Engineer: The target is a DUF1934 domain-containing protein from Streptococcus.

Target sequence: MKLQLTNHIRFGDETEIIQEIHDCEWREKGGYQYLIYQNTDKEKVVIKYNETELTMSRFSNPQSIMKFFAGKKVLIALPTPMGVQQFLTDTSHYHLDCSCQKLDLHYHLLQAQTEMLFASYHLELSWD

Starting minibinder: RTPLDELSPRLRRLVERALRRFKRTGDIFYLQEAIVVVYGRNFLSGGVKKNFKWMMEALERVQ

Analyst: All structures and binding effects discussed here are computed predictions, not experimental measurements.

Engineer: What does Gln32→Ser/Met55→Val do to the binder?

Analyst: It is predicted to weaken binding greatly. Gln32, in helix 2, hydrogen-bonds to the target's Gln85 and Gln111 and rests against its Phe87 and Phe118. Met55, in helix 3, touches target Pro81. Shorter side chains may fail to reach these partners, but the variant cannot be placed reliably, so the cause is uncertain.

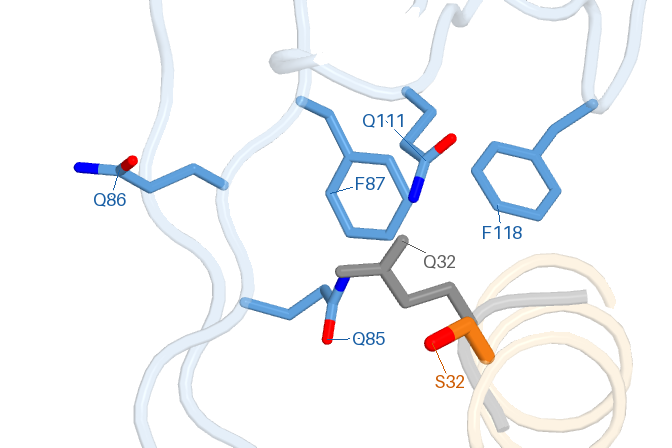
Gln32→Ser, with the old side chain in gray, the new in orange, and target residues including Gln85, Phe87, Gln111 and Phe118 in blue. Only one of the repeated predictions is pictured each time, with dashes for its possible hydrogen bonds; a bond that most other predictions lack is treated as absent in the text.

Engineer: How about Arg10→Ser/Leu44→Met?

Analyst: The pair is predicted to be tolerated, without a gain, so the working design stays unchanged. In helix 1, serine replaces a salt bridge to target Glu14 with a hydrogen bond. In helix 2, Leu44 meets the target's Leu5, Asn7, Ile18 and Glu20, whereas methionine reaches a more hydrophobic group, its Leu5, Met56 and Leu123.

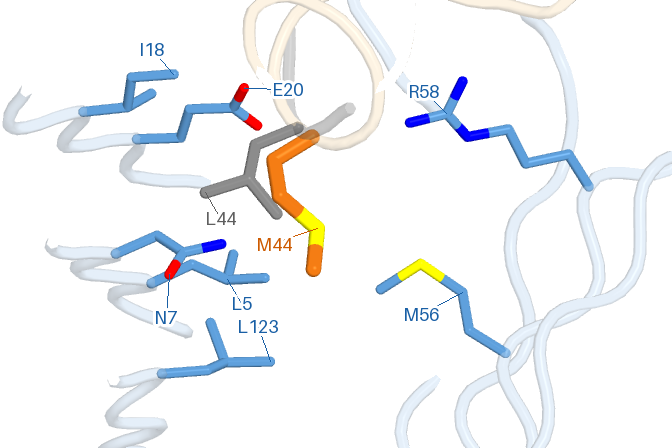
Leu44→Met among target Leu5, Asn7, Ile18, Glu20, Met56 and Leu123.

Engineer: And Glu33→Leu/Arg41→Ser, both in helix 2?

Analyst: This ranks about level and is not kept. Leucine lies against target Phe118 as the glutamate does. Ser41 gives up the salt bridge to target Glu16 and only grazes target Ile18, which suggests that the bridge is dispensable here, unless the leucine compensates.

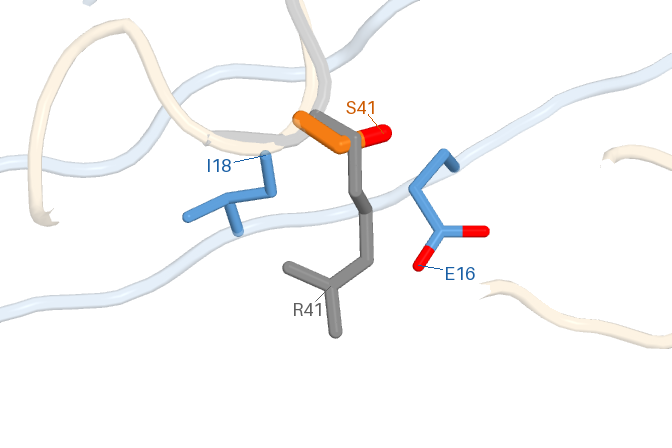
Arg41→Ser beside target Glu16 and Ile18.

Engineer: What happens with Arg41→Glu/Phe52→Tyr?

Analyst: The calculation strongly disfavors it and finds no dependable binding arrangement. Glutamate would put a negative charge near target Glu16, while tyrosine adds a hydroxyl to a helix 3 ring nestled against the target's Pro62, Pro79, Thr80 and Pro81. Repulsion and crowding are both plausible, but this step cannot separate them.

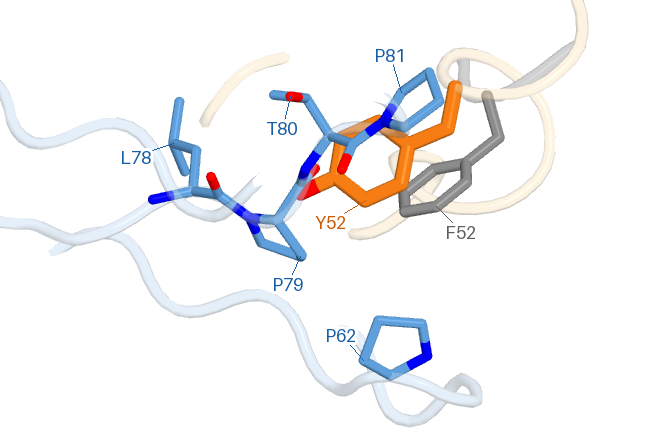
Phe52→Tyr, laid onto the earlier design's pose, with target Pro62, Pro79, Thr80 and Pro81.

Engineer: What about Tyr39→Ile/Leu44→Trp?

Analyst: It is predicted to strengthen binding greatly and becomes the working design. Trp44 reaches into a hydrophobic pocket formed by the target's Leu5, Ile47, Leu54, Met56, Phe68, Leu105 and Leu123. It also hydrogen-bonds to target Tyr107 and, through its backbone, to target Tyr37. Ile39, in helix 2, loses the tyrosine's hydrogen bond to the backbone of target Pro79 and lightly brushes the target's Leu78, Thr80 and Phe87. Burying the tryptophan may help, or the smaller residue at 39 may let the helix settle better.

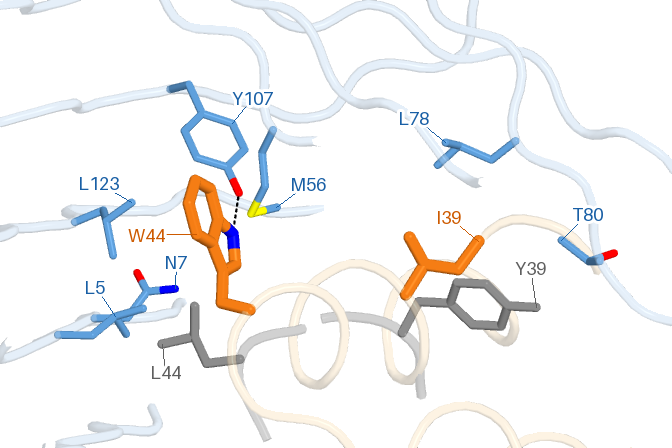
Tyr39→Ile/Leu44→Trp with target Leu5, Met56, Leu78, Thr80, Tyr107 and Leu123.

Engineer: From there, how does Leu31→Phe/Val37→Leu fare?

Analyst: It ranks lower and is dropped. Both helix 2 positions keep their target partners, Met82 for 31 and Phe11 for 37, and the new ring also reaches target Gln85. However, the backbone hydrogen bond between binder Ser45 and target Thr40 disappears. The extra bulk may shift the binder slightly.

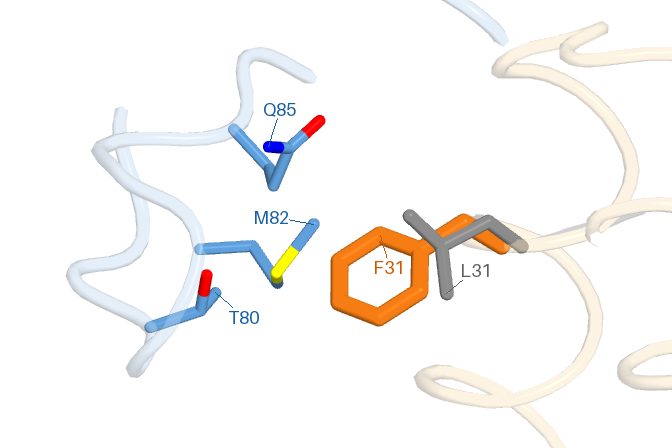
Leu31→Phe near target Thr80, Met82 and Gln85.

Engineer: And Leu14→Val/Glu33→Leu?

Analyst: This is predicted to weaken binding. Leu14, in helix 1, leans on the target's Phe11 and Glu14, while the shorter valine makes no lasting contact. Position 33 still meets target Phe118. Since Glu33→Leu also appears in a tolerated pair, the loss at 14 is the likelier cause, though it is not isolated.

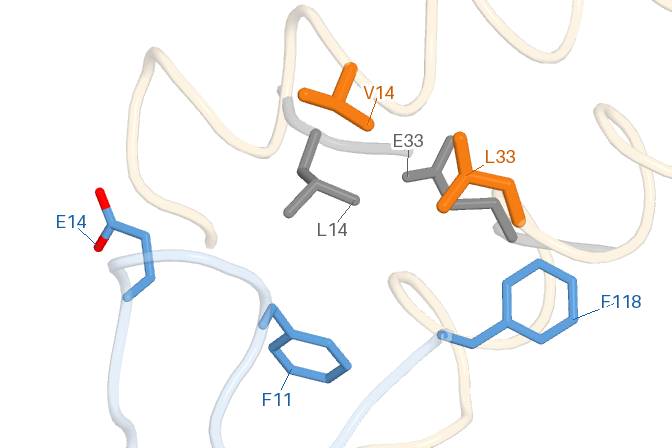
Leu14→Val/Glu33→Leu with target Phe11, Glu14 and Phe118.

Engineer: What comes of Ile35→Met/Phe52→Leu?

Analyst: It is predicted to be very damaging. In helix 2, Met35 keeps target Gln85 and adds the target's Leu78, Thr80 and Phe87. Leu52 keeps target Thr80 and Pro81 and adds target Pro62 and Pro79. Binder Leu4, Leu14 and Ser45 lose interactions elsewhere, but the contacts do not readily explain so large a drop. Touching more residues need not mean fitting better.

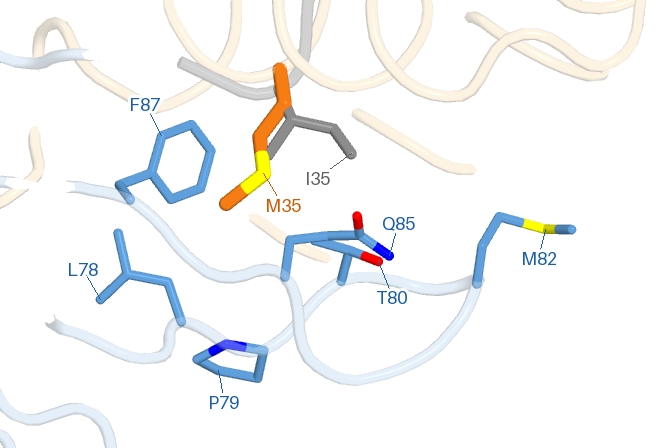
Ile35→Met among target Leu78, Thr80, Gln85 and Phe87.

Engineer: Suppose the mutations are Ile39→Tyr/Val48→Met?

Analyst: The calculation disfavors them. The restored tyrosine touches target Thr80 without regaining its original hydrogen bond. In helix 3, Met48 extends beyond target Arg58 to the target's Ser60, Ser64 and Pro79, and its backbone hydrogen bond moves from target Asp41 to Glu43. This fits a preference for isoleucine at 39, although the methionine could also be responsible.

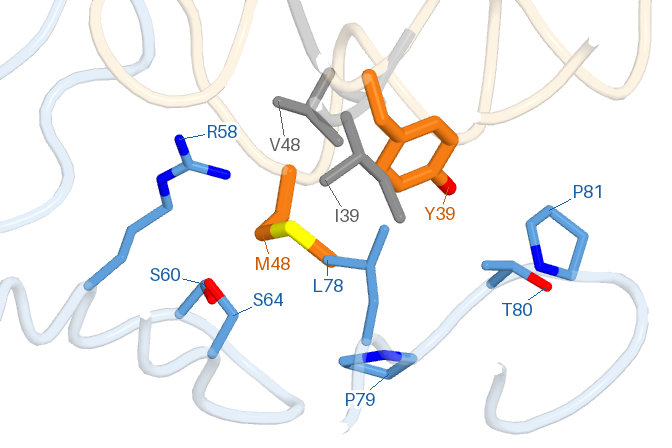
Ile39→Tyr/Val48→Met with target Arg58, Ser60, Ser64, Pro79 and Thr80.

Engineer: How about Gln32→Asn/Met56→Val?

Analyst: Predicted binding is about the same, and the working design stands. Asn32 loses the hydrogen bonds to the target's Gln85 and Gln111 but stays against its Phe87 and Phe118. The binder's Val56, in helix 3, keeps target Met82 and adds target Pro81. Those hydrogen bonds therefore seem inessential, at least in this pairing.

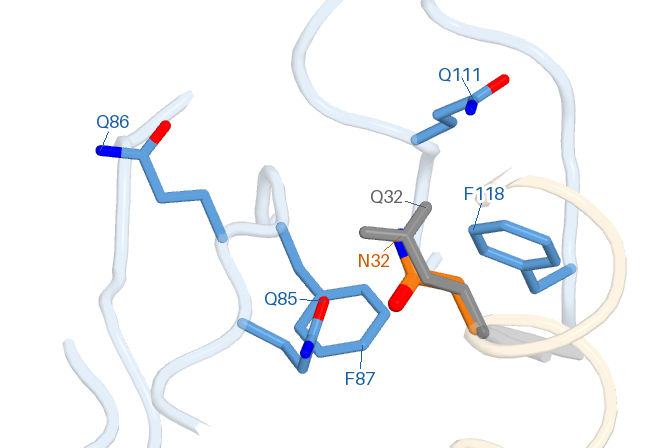
Gln32→Asn beside target Gln85, Phe87, Gln111 and Phe118.

Engineer: What does Phe43→Gln/Met56→Tyr do?

Analyst: It ranks far lower. Phe43, in helix 2, sits among the target's Met56, Arg58, Ser64, Ile65, Met66 and Leu78, and glutamine holds on to none of them. Binder Tyr56 still touches target Met82, so the likelier problem is taking the aromatic ring out of a largely nonpolar site.

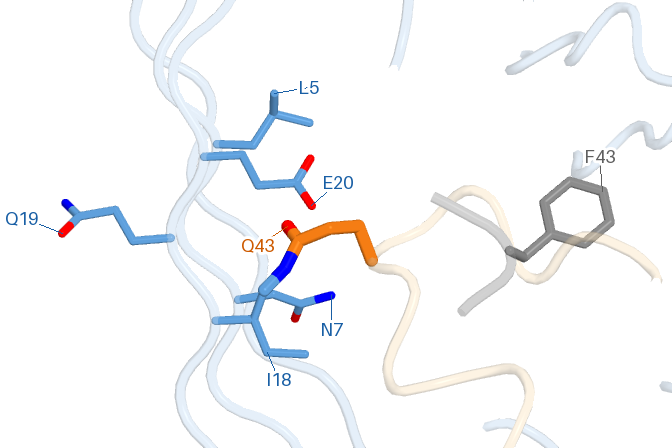
Phe43→Gln, with the old binder laid onto the new pose, near target Leu5, Asn7, Ile18 and Glu20.

Engineer: And Arg41→Asn/Phe52→His?

Analyst: This step is predicted to be damaging. In the working design, Arg41 lies along the target's Ile9 and Phe11 and forms a salt bridge with its Glu16, whereas asparagine only skims target Ile9 and Ile18. His52 keeps target Thr80 and Pro81, but with a more polar ring. Either mutation could reduce hydrophobic burial.

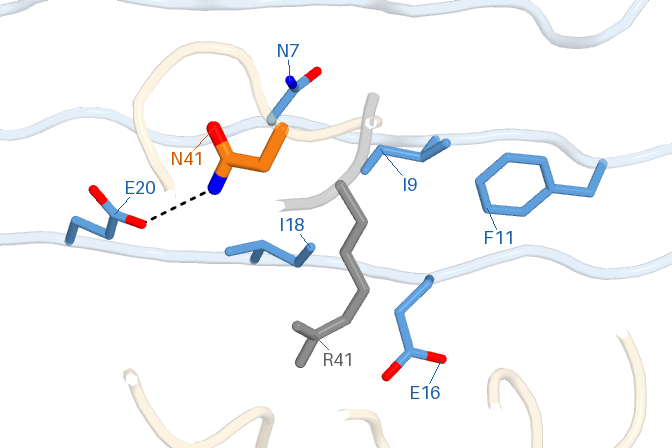
Arg41→Asn with target Ile9, Phe11, Glu16 and Ile18.

Engineer: What about Glu33→Asp/Phe43→Glu?

Analyst: It is predicted to weaken binding sharply, and no trustworthy complex emerges. Aspartate shortens the side chain next to target Phe118, while glutamate brings a charge to the ring's site by target Met56 and Met66. Burying a charge is costly, and together with the glutamine variant this suggests that 43 needs a hydrophobic residue.

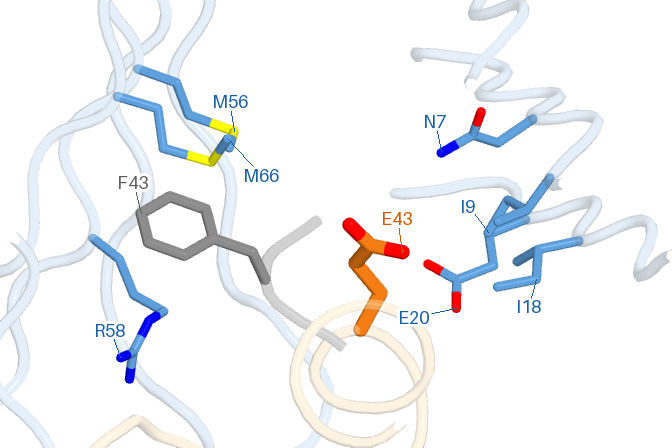
Phe43→Glu, laid onto the earlier design's pose, with target Ile18, Glu20, Met56, Arg58 and Met66.

Engineer: How does Asn42→Leu/Trp44→Leu fare?

Analyst: It is predicted to be advantageous and becomes the working design. Leu44 keeps the target's Leu5, Met56 and Leu123 and the backbone hydrogen bond to its Tyr37, while giving up the rest of the tryptophan's contacts. Filling that whole pocket thus appears unnecessary. Neither residue at 42, in helix 2, touches the target consistently, so the contacts do not explain the gain. Leucine's greater tendency to form a helix is one possibility.

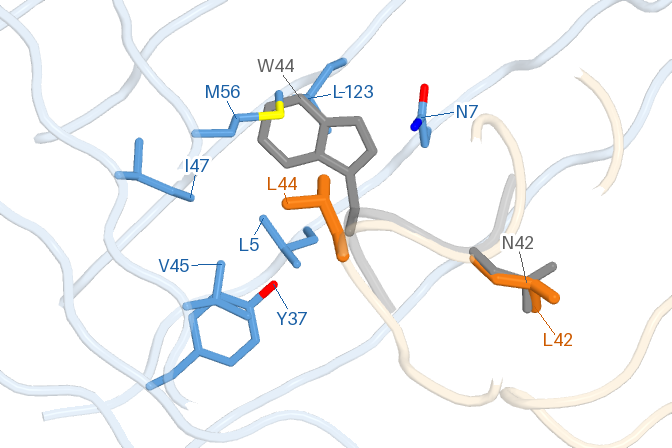
Asn42→Leu/Trp44→Leu with target Leu5, Tyr37, Ile47, Met56 and Leu123.

Engineer: What happens with Val37→Tyr/Met55→Asp?

Analyst: The calculation heavily disfavors it, leaving the binder's placement uncertain. Val37 rests against target Phe11, and Met55 against target Met82. Tyrosine may be too large for the first spot, and aspartate's charge may suit the second poorly.

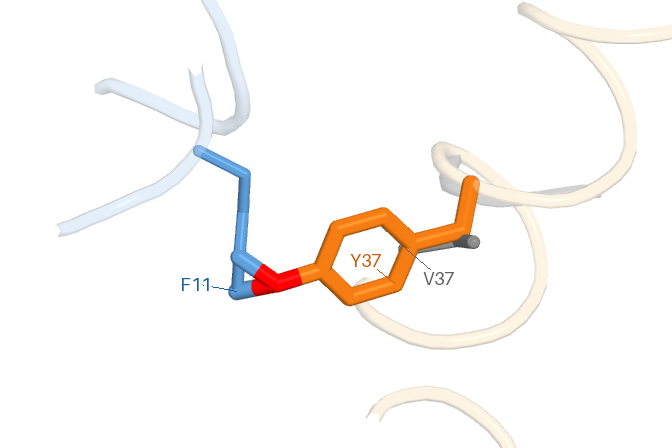
Val37→Tyr beside target Phe11.

Engineer: And Leu11→Asn/Gly47→Tyr?

Analyst: This ranks much lower. In helix 1, Leu11 lies against the target's Phe11 and Glu16, whereas asparagine only hydrogen-bonds to that glutamate. In the loop before helix 3, Tyr47 loses glycine's backbone hydrogen bond to target Asp41 and just grazes that residue and target Thr40. Lost hydrophobic contact or a strained loop could account for it.

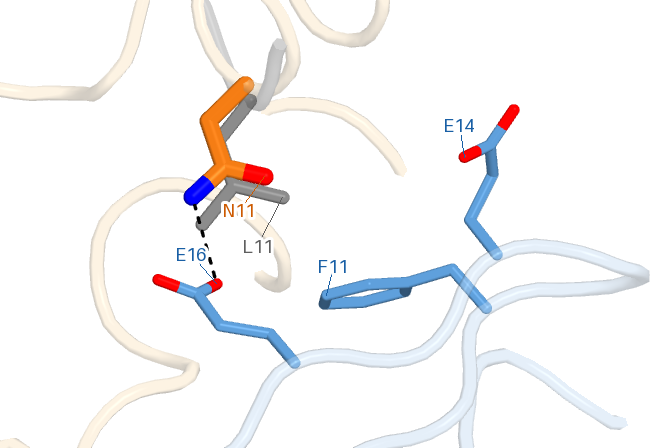
Leu11→Asn with target Phe11, Glu14 and Glu16.

Engineer: Which design comes out best overall?

Analyst: The one carrying Tyr39→Ile/Asn42→Leu, with position 44 back at its original leucine. It ranks far higher than the start, and its interface is predicted with confidence.

Final sequence: RTPLDELSPRLRRLVERALRRFKRTGDIFYLQEAIVVVIGRLFLSGGVKKNFKWMMEALERVQ

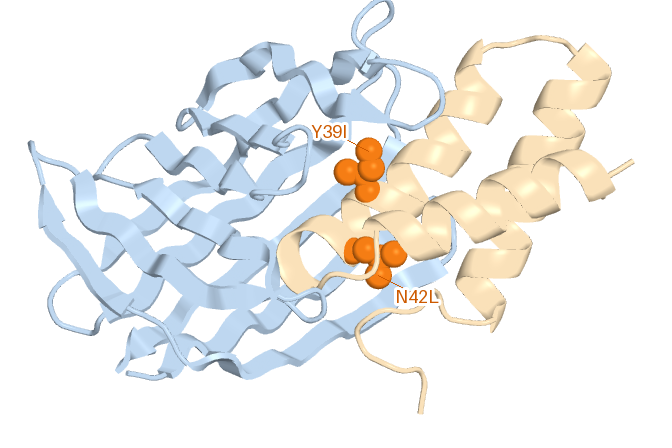
The whole final complex, with the target in pale blue, the binder in pale orange, and the changed side chains, Ile39 and Leu42, as orange spheres.

Engineer: So what does this target want from a binder?

Analyst: The predictions favor a broad hydrophobic interface centered on helix 2, though paired mutations make each position's role an inference. The clearest case is an aromatic ring at 43, against the target's Met56 and Met66. Leucine suffices at 44 for the target's Leu5, Met56 and Leu123. Isoleucine at 39, by target Leu78, is favored together with leucine at 42.

Around that core, the favored design covers target Phe11 with the aliphatic Leu11, Leu14 and Val37, and meets the target's Thr80 to Met82 stretch with Ile35, Phe52 and Met55. Its Ser45 and Gly47 hydrogen-bond through their backbones to target Thr40 and Asp41. Some polar contacts look more negotiable, since the salt bridges from 10 and 41 and the hydrogen bonds from 32 are each lost in a tolerated pair.

The predictions argue against a polar or charged residue at 43, and more tentatively against acids at 41 or 55, extra bulk at 37, smaller or polar residues at 11 and 14, and replacing Gly47 or Phe52.